# Designing a minibinder for the protein of ribonuclease P

The target is the protein component of bacterial ribonuclease P, the enzyme that trims precursor tRNAs. Its site combines an exposed strand edge with a hydrophobic patch, ringed by lysines and arginines.

Target sequence: MIGIKVKGSFRFTKKQRITYPQDFRRVMKLGRRLSSQNFVLFLKRNDHLFHRLGVVIKKEIGPATFRNRMKRYLREFFRLHRHQIKGSYDIILMVKKGCSINRYQEAEEELKKLFVI

The binder has 82 residues, with one strand and four helices.

Starting design: EEDEDEGFFDFDFDESPNYRALDRFLKRLKRRGYSNREIYRLGYRWVRENGLSEAYFLFLLTYMILENDDFEALDEFLAEIE

All structures and binding changes here are calculated, not measured. Each mutant adds edits to the best design so far and is compared with it.

## The strand and the interface rim

Problem: What follows from E67K in helix 3 and E82H at the binder's tail?

Solution: Computed binding goes down. Binder Glu67 lies near target Glu60, so lysine might seem attractive, and binder Glu82 only grazes the target. The mutant cannot be placed reliably; perhaps losing two acids suits this basic surface poorly.

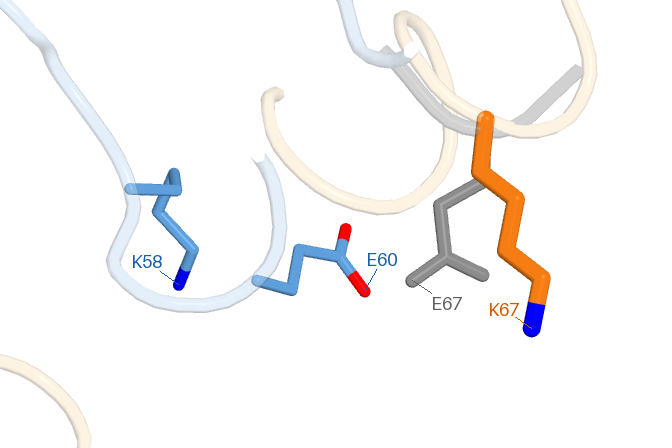
E67K beside target Lys58 and Glu60, with the old side chain gray, the new orange and target residues blue. The close-ups each come from a single predicted structure, whose polar contacts are dashed; only those that persist from model to model count as bonds in the text.

Problem: What do F8L in the strand, F57L in helix 3 and F71L in helix 4 do?

Solution: Predicted binding is essentially unchanged, and the edits are not kept. Binder Leu8 retains target Leu53 but loses Val55, Lys71, Leu74 and Arg75. Binder Leu57 releases target Arg25, and binder Leu71 keeps target Arg33 without Val40. The contacts do not explain why this costs so little.

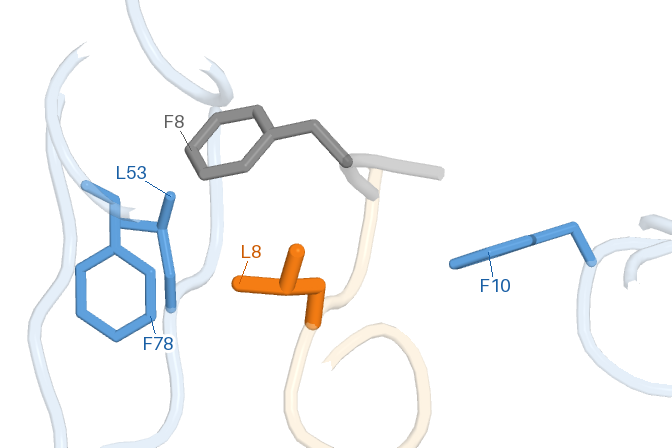
F8L with target Phe10, Leu53 and Phe78.

Problem: How do the loop edits D14E and D69E fare?

Solution: Predicted affinity increases, and both carry forward. The longer acids keep their partners: binder Glu14 hydrogen-bonds to target Lys59's backbone, and binder Glu69 pairs with target Lys96. Binder Phe11 gains packing against target Val56, which may contribute.

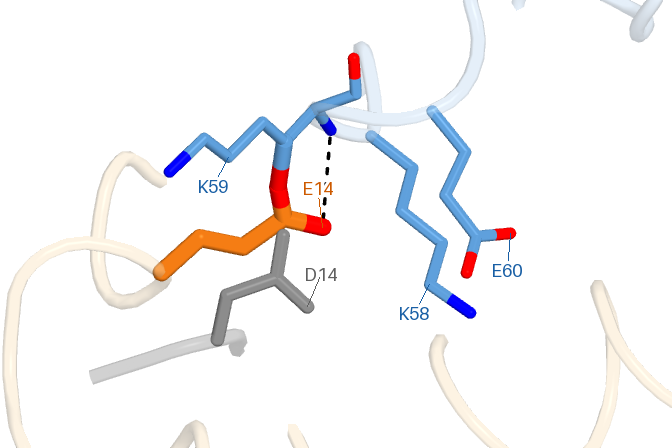
D14E with target Lys58, Lys59 and Glu60.

## Helical faces and the leading loop

Problem: What comes of D23E in helix 1 with T62W in helix 3?

Solution: Computed binding goes down sharply, leaving no dependable pose. Binder Asp23 is already near the like-charged target Glu60, while binder Thr62 rests against target Met28 and Met94. Tryptophan may be too bulky there, though either edit could be responsible.

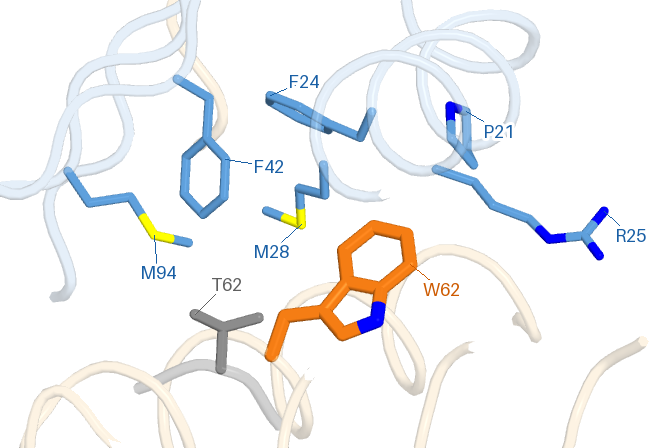
T62W with target Phe24, Met28, Phe42 and Met94.

Problem: How does the design respond to G7A before the strand and L60D in helix 3?

Solution: It is predicted to bind more weakly. Binder Ala7, like the glycine, merely brushes the target. Binder Asp60 turns a glancing contact with target Lys58 into a salt bridge, but binder Phe8 loses target Lys71. Charging a hydrophobic position may cost more than the bridge returns.

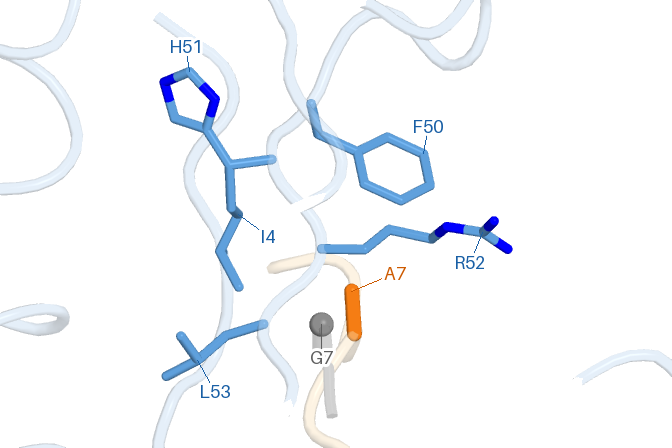
G7A with target Phe50, His51, Arg52 and Leu53.

Problem: What about D5E in the leading loop with D10V in the strand?

Solution: Predicted binding is reduced. Binder position 5 remains peripheral, while binder Val10 touches target Lys71 without the aspartate's salt bridge. The pose also moves, so the lost bridge need not be the cause.

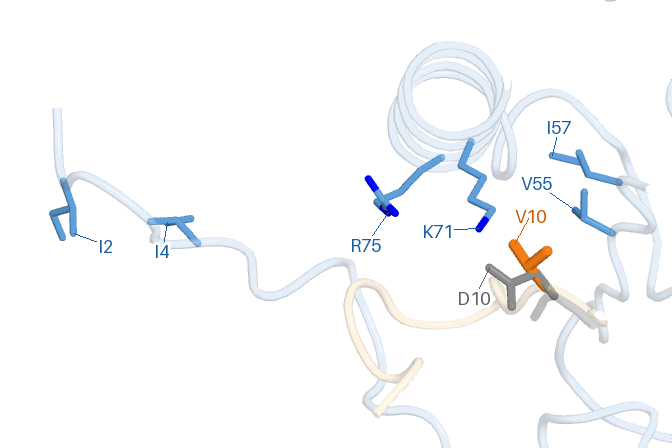
D10V with target Val55, Ile57, Lys71 and Arg75.

Problem: What happens with D3F in the leading loop and D23Y in helix 1?

Solution: Predicted affinity decreases greatly. Binder Asp3 has no lasting partner, and binder Asp23 neighbours target Glu60. With no trustworthy model of the mutant complex, lost charge attraction is only a possible explanation.

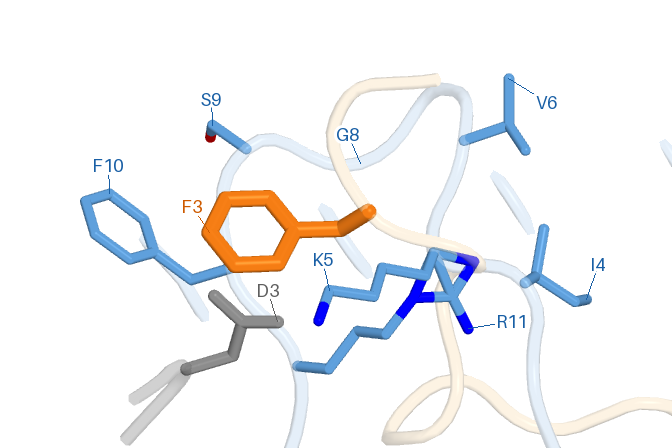
D3F overlaid on the earlier pose, with target Ile4, Phe10 and Arg11.

Problem: What is the effect of L61V in helix 3 and L78W in helix 4?

Solution: Computed binding goes up, making this the best design so far. Binder position 61 lacks steady contact either way. Binder Trp78 keeps the leucine's contacts with target Met28 and Lys29 and adds Arg33. A broad ring plausibly suits these long side chains, although the paired edit and a shifted pose prevent assigning credit.

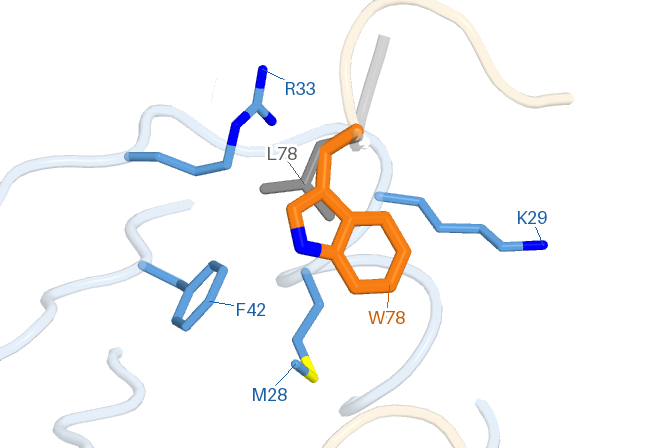
L78W with target Met28, Lys29, Arg33 and Phe42.

Problem: How do E6D in the leading loop, L66N in helix 3 and F71W in helix 4 perform?

Solution: Predicted affinity stays about level, so none is retained. The pose shifts, with binder position 6 still marginal. Binder Asn66 trades target Val40 for Met94 and Lys97, while binder Trp71 keeps target Arg33 and trades Leu34 and Ser35 for Val40. These exchanges may cancel out.

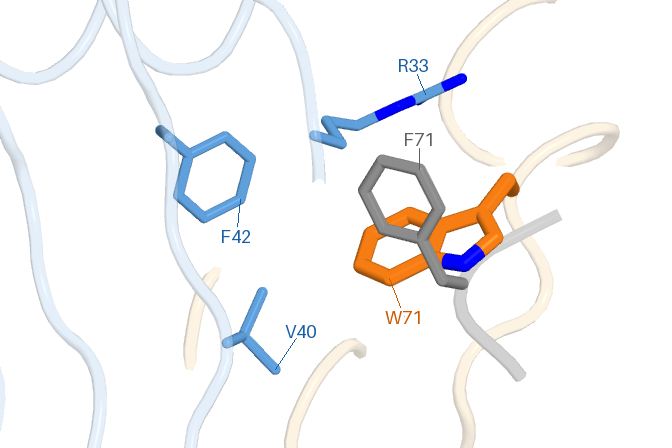
F71W with target Arg33, Val40 and Phe42.

## The hydrophobic patch and its charged neighbours

Problem: What results from G7Y before the strand, F9Y within it and L58F in helix 3?

Solution: Predicted affinity decreases. Binder Tyr7 reaches target Lys14 and Arg17, but binder Tyr9, though still against target Phe24, loses Ile18 and the backbone hydrogen bond to Val55. Binder Phe58 keeps target Arg25 and loses Met28. The peripheral gains probably cannot offset these central losses.

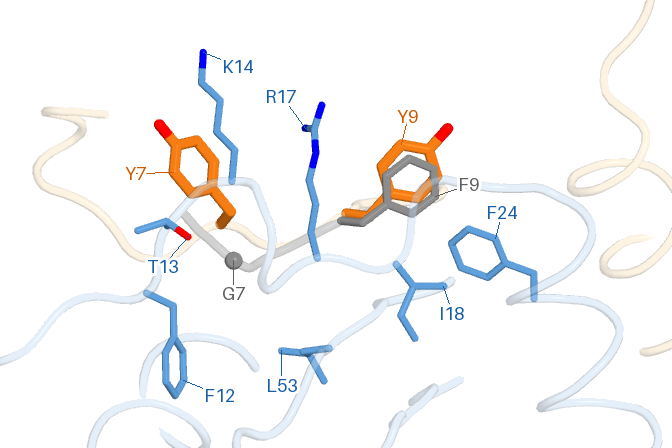
F9Y and G7Y with target Lys14, Arg17, Ile18 and Phe24.

Problem: How does F11Y in the strand fare with L58I in helix 3?

Solution: The mutant is predicted to bind far more weakly, and its placement is uncertain. Beforehand, binder Phe11 contacts target Phe24 and Val56, and binder Leu58 contacts target Arg25 and Met28. A buried hydroxyl or altered branching could disrupt this packing.

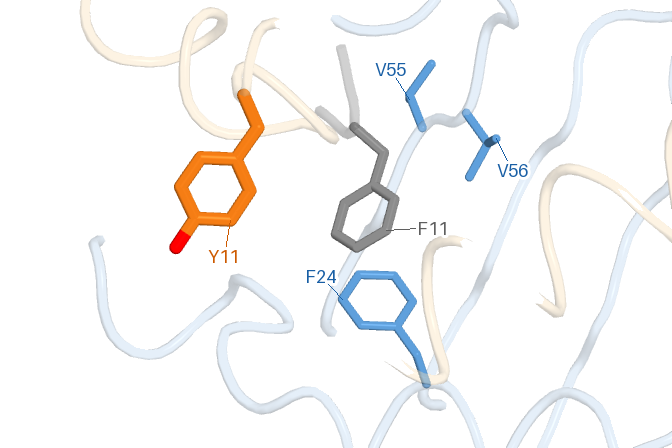
F11Y overlaid on the earlier pose, with target Phe24, Val55 and Val56.

Problem: What do the strand edits F9T and F11M produce?

Solution: Computed binding goes down steeply. In a shifted pose, binder Thr9 loses target Ile18, Phe24 and the backbone bond to Val55. Binder Met11 leaves target Phe24 and only skims Val56. Together, the two rings appear to anchor the strand.

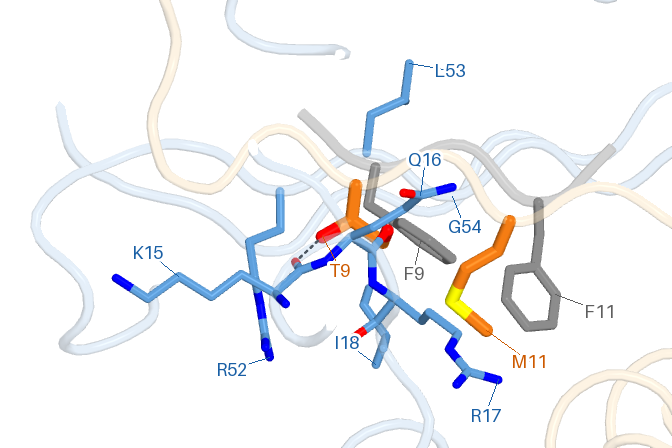
F9T and F11M with target Arg17, Ile18, Leu53 and Gly54.

Problem: What follows from E4D in the leading loop and E67I in helix 3?

Solution: Predicted binding is reduced. Binder position 4 stays marginal as the pose moves. Binder Ile67 escapes target Glu60 but gives up packing and a salt bridge with Lys97. As with E67K, the result suggests that this acid is useful despite its like-charged neighbour.

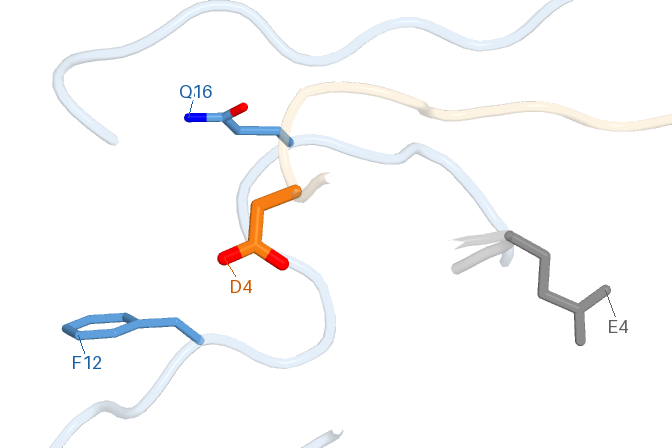
E4D with target Phe12 and Gln16.

Problem: What comes of F13I in the strand and D75Y in helix 4?

Solution: Predicted affinity decreases sharply. Binder Ile13 holds target Val56 but loses Lys58, and binder Tyr75 replaces a salt bridge to target Arg33 with packing alone. Either loss could matter.

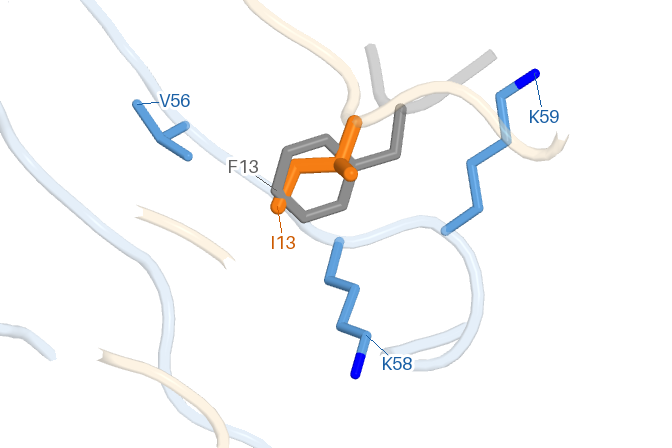
F13I with target Val56, Lys58 and Lys59.

Problem: How do D3Q in the leading loop and E54R in helix 3 fare?

Solution: Predicted binding is greatly reduced. Binder position 3 still has no stable partner, while binder Arg54 puts positive charge beside target Arg25, the glutamate's salt-bridge partner. Repulsion may drive the accompanying shift, in which binder Tyr63 loses its hydrogen bond to target Lys58 and its packing against Ile61.

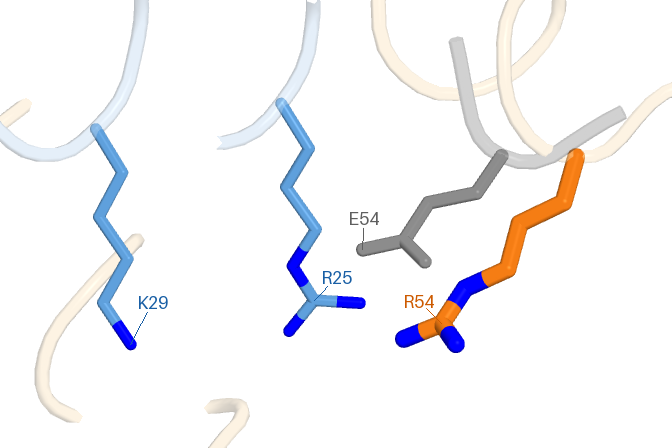
E54R with target Arg25 and Lys29.

Problem: What happens with D10V and F13L in the strand, plus M64I in helix 3?

Solution: The mutant is predicted to bind more tightly, and all three edits carry forward. Binder Val10 gives up salt bridges to target Lys71 and Arg75, while binder position 64 remains without steady contact. Binder Leu13 preserves packing against target Val56 and Lys58, and both it and binder Phe11 gain backbone hydrogen bonds to target Ile57. Longer strand pairing may outweigh the lost bridges. D10V also appears in a mutant with lower predicted affinity, so context seems to matter.

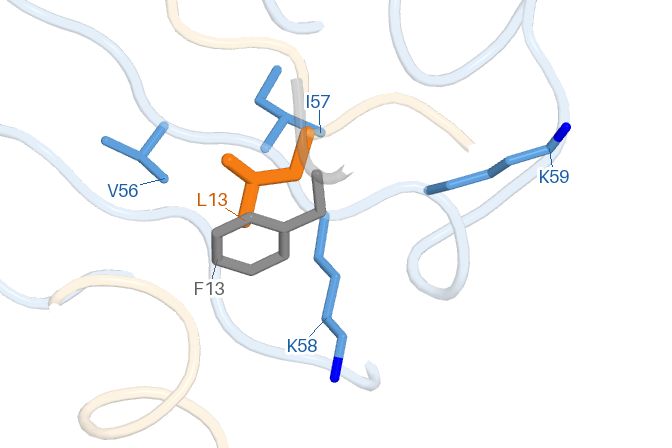
F13L with target Val56, Ile57, Lys58 and Lys59.

Problem: What is the effect of D23S in helix 1 with T62A and I65V in helix 3?

Solution: Computed binding goes down by a wide margin. Binder Ser23 loses the salt bridge to target Lys58, and binder Ala62 scarcely reaches target Met94, against which the threonine rests. In the shifted pose, binder Val65 gains target Val40 and Met94, apparently too little to compensate.

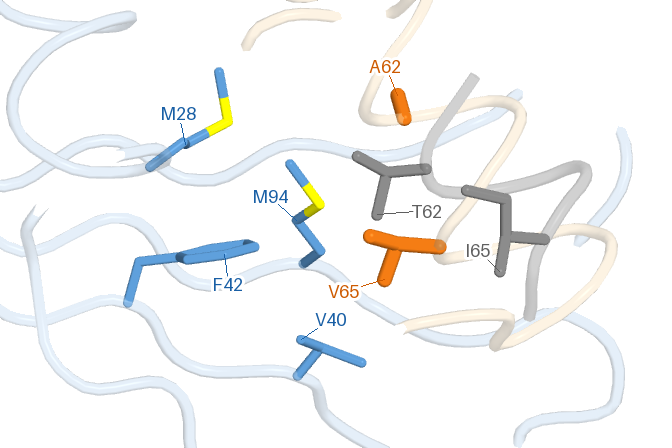
T62A and I65V with target Met28, Val40, Phe42 and Met94.

## The whole interface

The best design overall carries D10V, F13L, D14E, L61V, M64I, D69E and L78W. It is predicted to bind far more tightly than the start, with a confidently modelled interface.

Final design: EEDEDEGFFVFDLEESPNYRALDRFLKRLKRRGYSNREIYRLGYRWVRENGLSEAYFLFLVTYIILENEDFEALDEFWAEIE

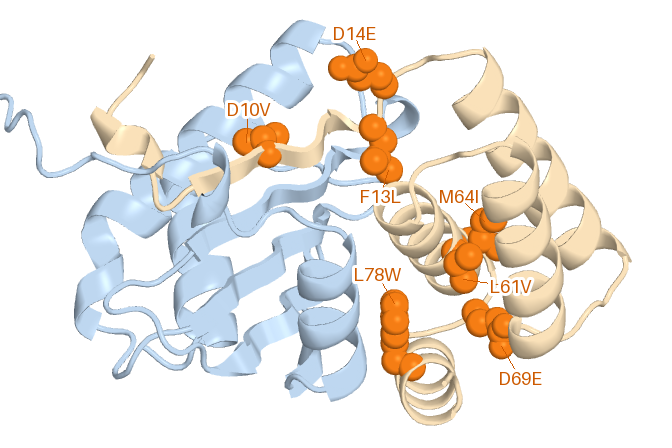
The final complex, with the target pale blue, the binder pale orange and side chains changed from the start as orange spheres.

The predictions favor a binder strand that pairs with the backbone of target Leu53, Val55 and Ile57. Binder Phe9 and Phe11 cover target Phe24, while binder Leu13 spans target Val56 and Lys58. From the helices, binder Phe59 and Tyr63, neither edited here, meet target Val56 and Met94, and the large ring of binder Trp78 lies across target Met28, Lys29 and Arg33.

Around this core, the predictions favor acids at binder positions 23, 54, 67 and 75, facing target Lys58, Arg25, Lys97 and Arg33 respectively. They also favor keeping binder Gly7, Leu58 and Thr62, whereas binder positions 8 and 71 seem to tolerate other hydrophobic side chains. They disfavor removing or reversing those acids, and adding hydroxyls to or removing the rings of binder Phe9 and Phe11. Because every mutant combines edits, each single-position preference remains an inference.